# A minibinder against a gamma-glutamylcyclotransferase family protein

The starting design was an 88-residue minibinder that laid a sheet of beta strands against a gamma-glutamylcyclotransferase family protein from Gammaproteobacteria, mostly over the target's own strands. All structures here were computed, not measured, as was every verdict on whether a change strengthened, weakened or maintained binding.

Target: MTSTVLTFFYGGLINQRMLDRLGVNPTHREKAVLSGYGLTISPYVNLKREQLGTVFGQIMSVSHDELTKIYQQLKVKYLPQAVSVADSNGQQVAALCYIAPHMDRGIAEYDHVWMLLEAAQQNGFPGWYLELIQSFMPPQGTK

Starting design: SETFKDGDVTVTISPDNSRIEIKITDPNDAAIIEEMKNVKDWELSIRKGNQEDVSKGSYTVVLEIKDGKSIHTVYDKDDNKLDEIEIK

Predicted complex (target, then binder):
């Protein structure tokens, strides 16, 4: 491991179970908030520019090899952007943020939404944000 | 500073993490990143400007944290500043 980069994660990787499953071991991890974006899950997590939007997640110090492991195997292309996030102390810090420039609209998988919702609850994210995450759950009784 | 590549994107991060530079060599990815910033003047400028410059060269986006302010700056392949926007 030659270096780590600070990366803002807003999807399933903020759940410890997903980090364990993928073998990702951050050297630093804390809650963070990204302003000016909105969360979507359609079918995978993504961000859109949204002037008054807020995204809750975590910043993590991870290696480039770990970033490659995370994103290279996905069916949708995510590209790194530079974002400014508020860390757990409210200080603005620079971080990478992987956003998919193109994503065909679809219905989220229950387990993907649940993993994020569980982590959001454990991190104490606001109730309205939990409701937003839950709104992406697939319809009950899709028979 | 540290530099690594992720496909056609090169990322450079300053030692104190106050500056992140992203160099993009695929013009489709560059146009997409401009759209994701939702800066209509940038989008209009890129689409109506010199397509040859964007399609032939790197496109660099820089984020800097200075005095608690976040500044995004965009450069063309010849390091000419195309735009600069303070976030917040």
């Amino acid at each position: 491991m030659t270096s780590t980069v600070l990366t803002f994660f807003y999807g399933g990787l903020i759940n410890q179970r997903m980090l364990d499953r993928l073998g990702v071991n951050p050297t630093h991890r804390e809650k963070a908030v990204l302003s000016g974006y909105g969360l979507t899950i359609s079918p995978y997590v993504n961000l859109k520019r949204e002037q008054l939007g807020t995204v809750f997640g975590q910043i993590m110090s991870v290696s480039h090899d770990e970033l490659t492991k995370i994103y290279q195997q996905l069916k949708v292309k995510y590209l790194p952007q530079a974002v400014s996030v508020a860390d757990s102390n409210g200080q603005q810090v620079a971080a990478l943020c992987y956003i998919a420039p193109h994503m065909d609209r679809g219905i989220a998988e229950y387990d993907h939404v649940w993993m994020l919702l569980e982590a959001a609850q454990q991190n104490g994210f606001p109730g309205w944000y939990l409701e937003l995450i839950q709104s992406f759950m697939p319809p009950q009784g899709t028979k | 500073s540290e530099t690594f590549k992720d496909g056609d994107v090169t990322v450079t991060i300053s030692p104190d993490n106050s500056r992140i530079e992203i160099k993009i060599t695929d013009p489709n990815d560059a146009a997409i990143i401009e759209e994701m910033k939702n800066v209509k003047d940038w989008e209009l400028s890129i689409r109506k400007g010199n397509q040859e410059d964007v399609s032939k060269g790197s496109y660099t986006v820089v984020l800097e944290i200075k005095d608690g302010k976040s500044i995004h700056t965009v450069y063309d392949k010849d390091d000419n500043k195309l735009d600069e926007i303070e976030i917040k």

The binder's Phe4, Val11, Ile13, Ile20, Ile22, Leu63 and Ile65 covered a largely nonpolar target surface including Val5, Pro80, Ala82, Ala94 and Leu96. Around it, the binder's Glu2, Asp6 and Ser70 hydrogen-bonded to the target's Ser3, Tyr98 and Ser84, respectively. Each round altered the best design so far, called the baseline, and was compared with it.

## The first strands and their neighbours

Round 1 made F4I and N38M, giving an expected weaker binder. Phe4, on the binder's first strand, had lain against the target's Val5, His64 and Leu96; the smaller isoleucine no longer reached Leu96. Met38, in the first helix, lost the asparagine's faint contact with target Arg49. Reduced nonpolar coverage was a plausible cause, though either change could have contributed.

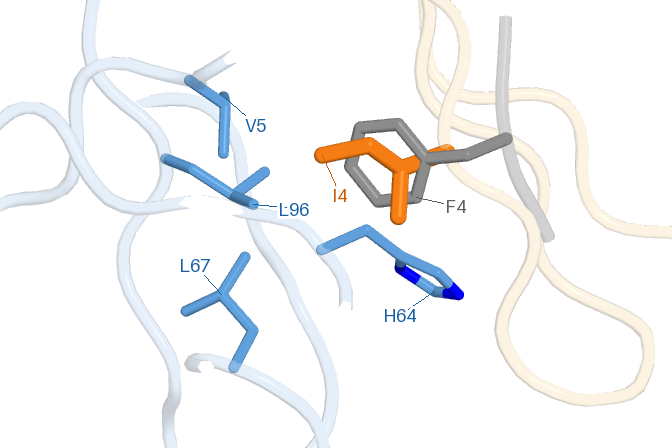
F4I beside target Val5, His64 and Leu96, with the old side chain gray, the new one orange and target residues blue. These views use one predicted model apiece and draw its polar contacts as dashes; the text goes by what most predictions agree on, which may be fewer bonds.

With F4D and D6G, round 2 was expected to bind much more weakly, and no reliable complex emerged. Aspartate put a charge where the ring had been, while glycine removed the side chain that bonded to target Tyr98.

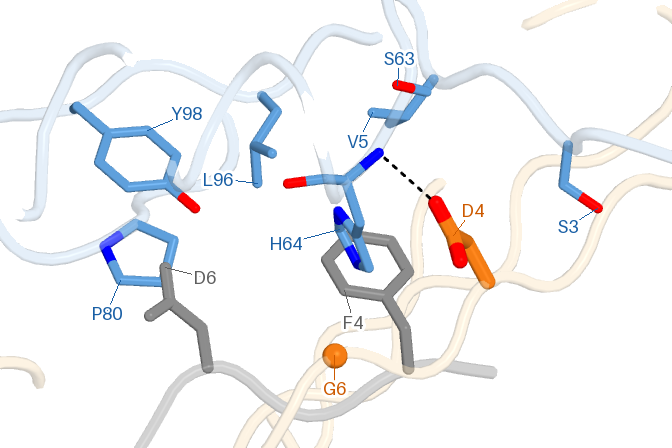
F4D and D6G with target Val5, His64, Leu96 and Tyr98.

Round 3 paired F4I with H72I, and the prediction was a far weaker binder. Its placement was uncertain. His72, on the binder's fifth strand, had only grazed target Ala82, so the contacts did not explain why this pair fared worse than the first.

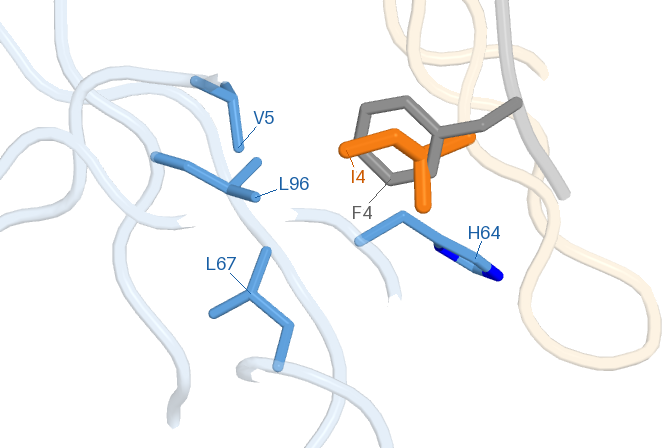
F4I near target Val5, His64, Leu67 and Leu96.

V11I and N17L, in round 4, were also expected to weaken binding greatly, leaving no dependable model. Val11, on the second strand, had fitted against target Pro80 and Leu96, where isoleucine may have been crowded. Leucine in the following loop lacked the amide with which Asn17 could bond to the backbone of target Ala94.

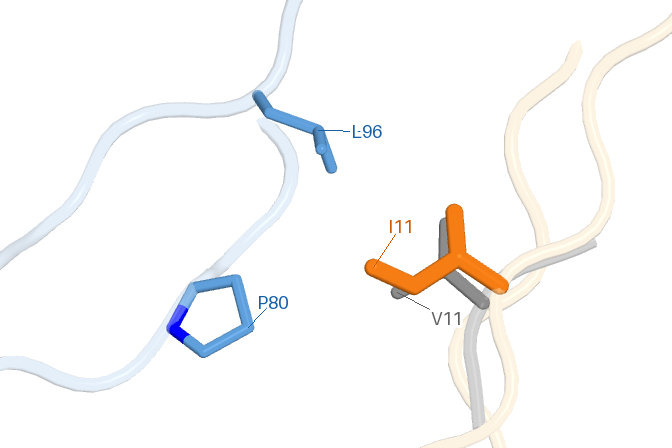
V11I next to target Pro80 and Leu96.

Round 5 combined M36L with H72I for an expected weaker binder. Leu36, in the first helix, brushed target Gln81, which methionine had not, and Ile72 lost the light touch on target Ala82. Such marginal differences offered little explanation.

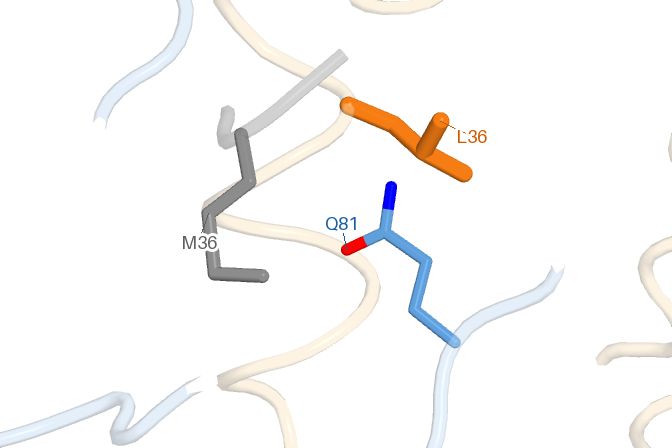
M36L near target Gln81, with the old binder overlaid on the new pose.

## Across the face of the sheet

Round 6 introduced L63A and I65G, and a much weaker binder was expected. On the binder's fourth strand, Leu63 had covered target Ala82, Val83, Ser84 and Ala94, and Ile65 had met Val93 and Ala94. The variant could not be placed reliably. Trimming both probably removed much buried surface, and glycine also tends to destabilize strands.

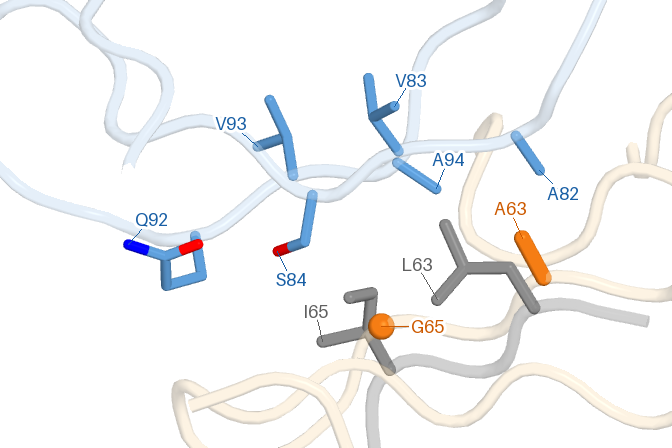
L63A and I65G opposite target Ala82, Ser84, Val93 and Ala94.

F4W and L63I made round 7 a far weaker binder in the prediction, again without a trustworthy complex. Both stayed hydrophobic, but tryptophan is bulkier than phenylalanine and isoleucine branches closer to the backbone than leucine. Shape may therefore have mattered at one or both sites.

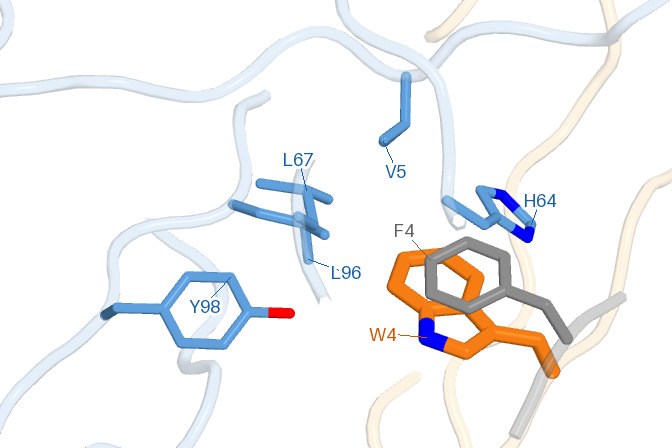
F4W among target Val5, His64, Leu96 and Tyr98.

In round 8, F4Q and V9M were expected to give a much weaker binder. Polar Gln4 lay against target Ser3, Thr4 and His64, leaving Val5 and Leu96. Met9, on the second strand, kept valine's contact with target Pro80. The binder's Ile32 gained target Leu79, and its Asn17 made a backbone-to-backbone bond with target Ala94, but these apparently could not offset the lost ring contacts.

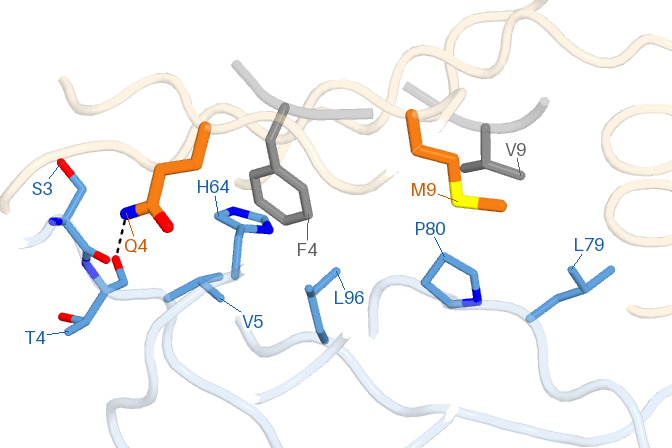
F4Q and V9M with target Ser3, Thr4, His64 and Pro80.

Round 9 tried F4V and I65M; expected binding fell sharply, and the docking was unresolved. Valine offered less surface than the ring, while flexible methionine replaced a strand-favoring residue over target Val93 and Ala94. Their effects could not be separated.

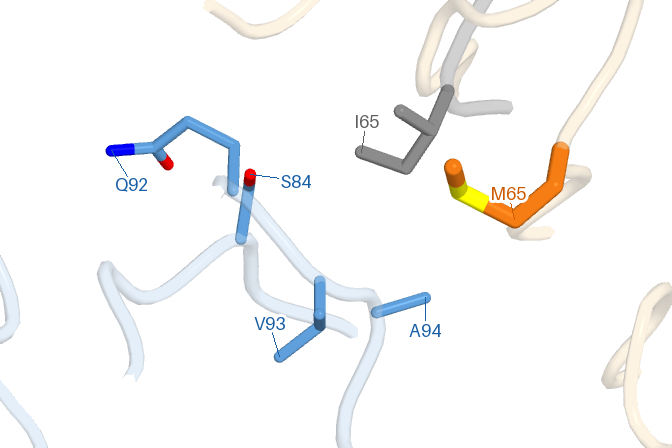
I65M beside target Gln92, Val93 and Ala94.

The F4M and I20P variant of round 10 was likewise expected to be far weaker and had no credible placement. Ile20, on the third strand, had sat over target Ala82, Ala94, Ala95 and Leu96. Proline lacks a backbone NH and could have disrupted that strand, obscuring whether methionine suited position 4.

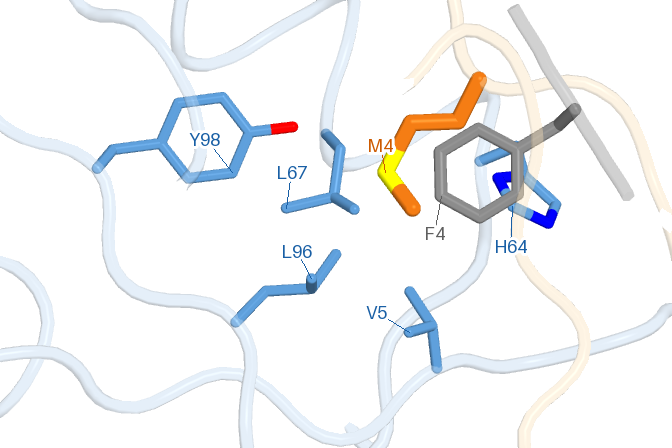
F4M near target Val5, His64 and Leu96.

## The helices, the rim and the sheet beside them

Round 11 brought V39M and W42L, and was expected to be a stronger binder. Met39, in a loop, lightly touched target Arg49, which valine had not; position 42, in the second helix, had no stable target contact before or after. The binder's Val9 gained target Leu79, while its Asp29 lost a salt bridge to target Lys77. The benefit may have been indirect, through how the helices settled. Both changes entered the baseline.

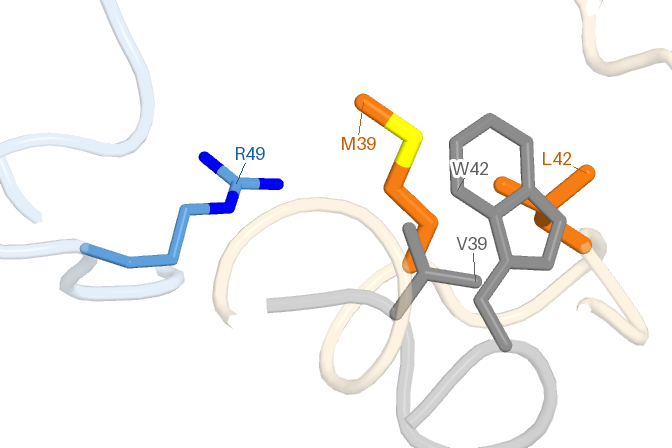
V39M and W42L with target Arg49, the old binder overlaid on the new pose.

D6E and K88Q left expected binding about the same in round 12, and were not kept. Glu6 retained aspartate's contact with target Pro80 but lost the bond to Tyr98, while the terminal Gln88 newly skimmed target Gln92. The Tyr98 bond thus appeared dispensable, at least in this pair.

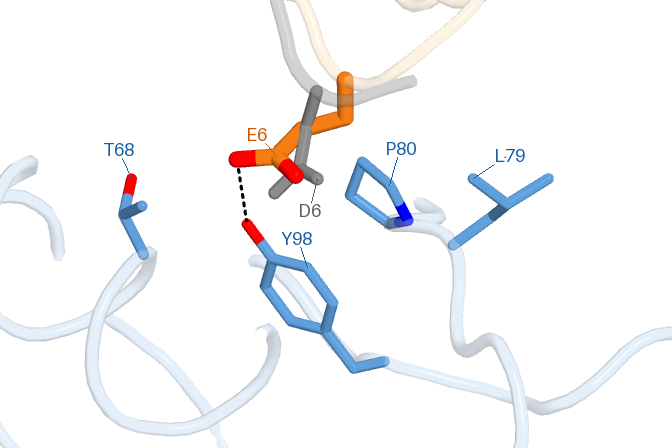
D6E near target Pro80 and Tyr98.

Round 13, with L63H and S70L, produced an expected much weaker binder whose position was uncertain. Histidine brought a polar ring to the patch around target Ala82 and Ala94, and leucine on the fifth strand could not reproduce Ser70's hydrogen bond to target Ser84.

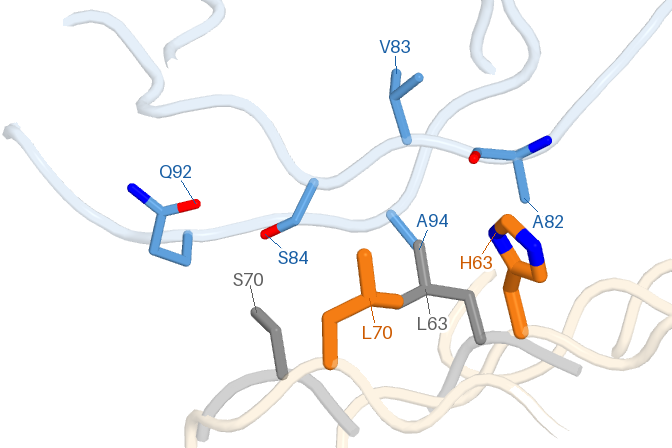
L63H and S70L facing target Ala82, Ser84 and Ala94.

For K5R and I20T in round 14, the expectation was also far weaker binding, with no reliable arrangement. The binder's Lys5 had only just reached target His64, and arginine preserved its charge. The likelier cause was threonine, which put a smaller, polar side chain over target Ala82 and Leu96.

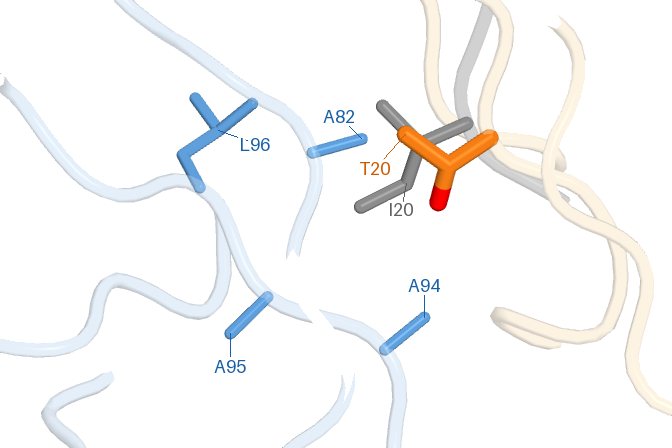
I20T with target Ala82, Ala94, Ala95 and Leu96, the variant overlaid on the earlier design's pose.

Round 15 made D8N and A31V, an expected weaker binder. Asn8, in a loop, gained a slight contact with target Lys77. In the first helix, Ala31 had grazed target Gln81 and Ile99, whereas Val31 pressed against His102. The binder's Asp6 left target Pro80 and its Ser70 lost the bond to target Ser84, suggesting that the new contacts cost some fit elsewhere.

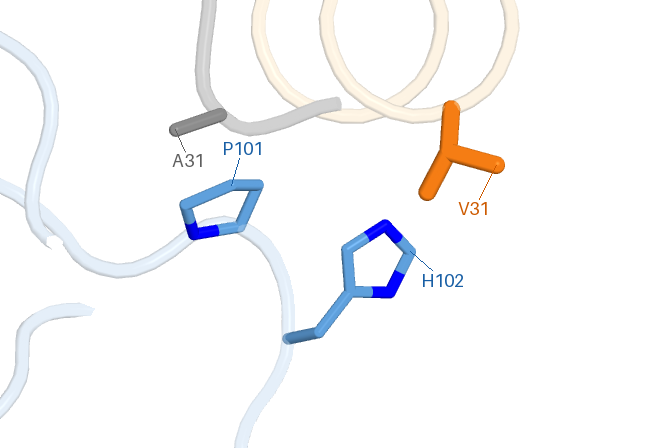
A31V beside target Pro101 and His102, with the old binder overlaid on the new pose.

## Around the target's Pro80, Gln81 and Ser84

Round 16 introduced V9K and K40S and was expected to be a much stronger binder. Lys9 kept valine's contacts with target Leu79 and Pro80 and added a hydrogen bond to Pro80's backbone: lysine offers a nonpolar stem with a donor at its tip. Ser40, in a loop, came lightly against target Arg49, and removing the lysine there may have eased charge repulsion.

Elsewhere, the binder's Glu43 formed a salt bridge with target Arg49, and its Asn38 bonded to the backbone of target Pro101. Binder Asn17 exchanged its bond to target Ala94 for contact with target Leu6, and binder Val11 left target Pro80. Both changes were carried forward, with the credit unresolved between them.

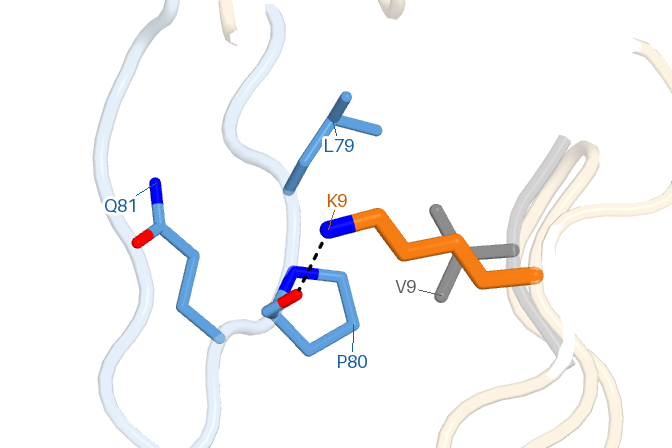
V9K alongside target Leu79, Pro80 and Gln81.

K9V and E35L gave an expected weaker binder in round 17. The restored valine still touched target Pro80 but lost Leu79 and the backbone bond. Leu35, in the first helix, stayed against target Gln81 without glutamate's hydrogen bond. The binder's Asn38 also lost its bond to target Pro101, and its Ile22 left target Ala82, although binder Val11 and Asn17 recovered their earlier contacts. This supported a role for the polar bonds without isolating any.

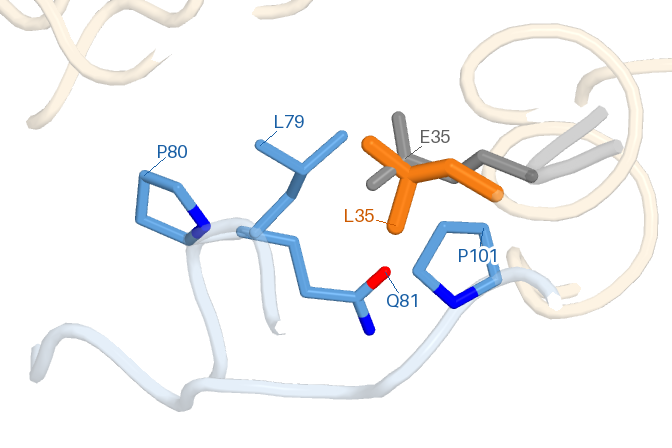
E35L with target Leu79, Pro80, Gln81 and Pro101.

Round 18 tested D67G and S70T, with essentially no difference in expected binding, so the baseline stood. Loop position 67 made no steady contact either way. Thr70 kept a hydroxyl bonded to target Ser84 and added nonpolar contact there, to no evident gain.

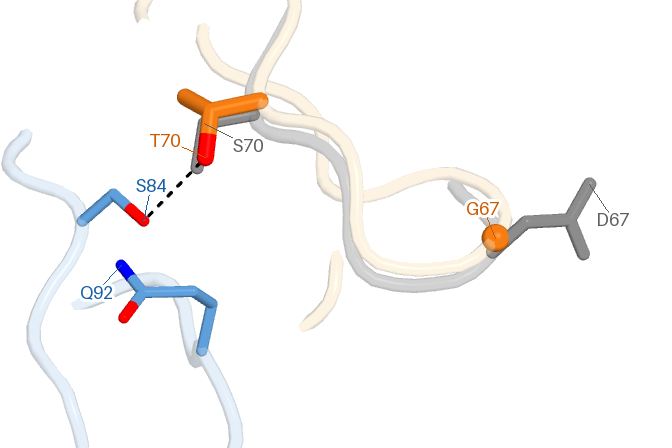
S70T and D67G near target Ser84 and Gln92.

In round 19, D6G and A31M yielded an expected far weaker binder. Gly6 lost target Pro80 and Tyr98, and Met31 lost the contact alanine had by then made with target Lys77. The binder shifted: Lys9 gave up target Leu79 and the Pro80 backbone bond, bonding to Tyr98 instead, and Glu2 lost its bond to target Ser3. Either a looser first strand or added bulk on the helix could have moved it.

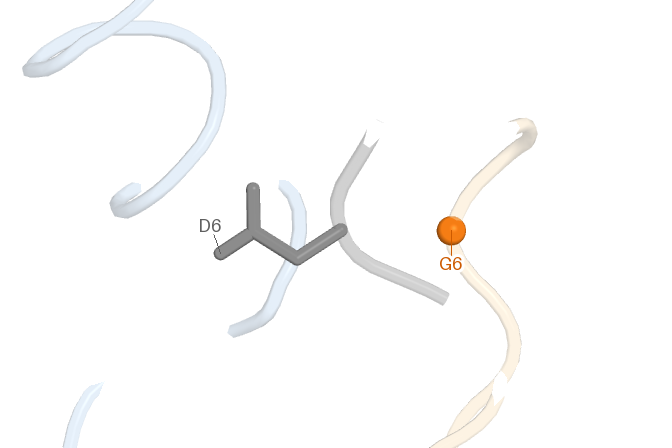
D6G, with the old binder overlaid on the new pose and no target residue close enough to draw.

## The interface as a whole

The best design came from round 16 and carried V9K, V39M, K40S and W42L. It was expected to be a much stronger binder than the start, and its modelled interface was confident.

Final design: SETFKDGDKTVTISPDNSRIEIKITDPNDAAIIEEMKNMSDLELSIRKGNQEDVSKGSYTVVLEIKDGKSIHTVYDKDDNKLDEIEIK

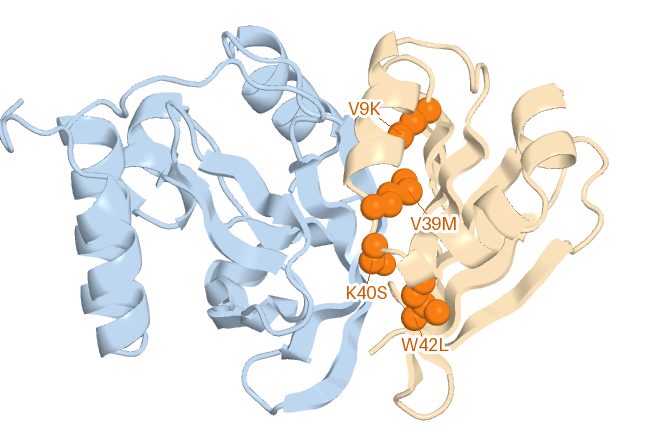
The final complex, with the target pale blue, the binder pale orange and side chains differing from the start as orange spheres.

Because changes came in pairs, single-position preferences remained inferences. The predictions favored a well-fitted hydrophobic centre: binder Phe4 against target Val5, His64 and Leu96, and binder Ile20, Leu63 and Ile65 over the target strands bearing Ala82 and Ala94. Every variant that altered these positions was predicted to bind more weakly, even with another hydrophobic residue.

At the rim, they favored side chains able to make polar bonds: binder Lys9 to the target's Pro80 backbone, Glu35 to Gln81, Asn38 to the Pro101 backbone, Glu43 to Arg49, and serine or threonine at 70 to Ser84. Met39, Ser40 and Leu42 accompanied the gains with little direct contact. Binder position 6 accepted either acidic residue. The predictions argued against glycine there, anything bulkier than alanine at 31, and shrinking, polarizing or kinking the hydrophobic centre.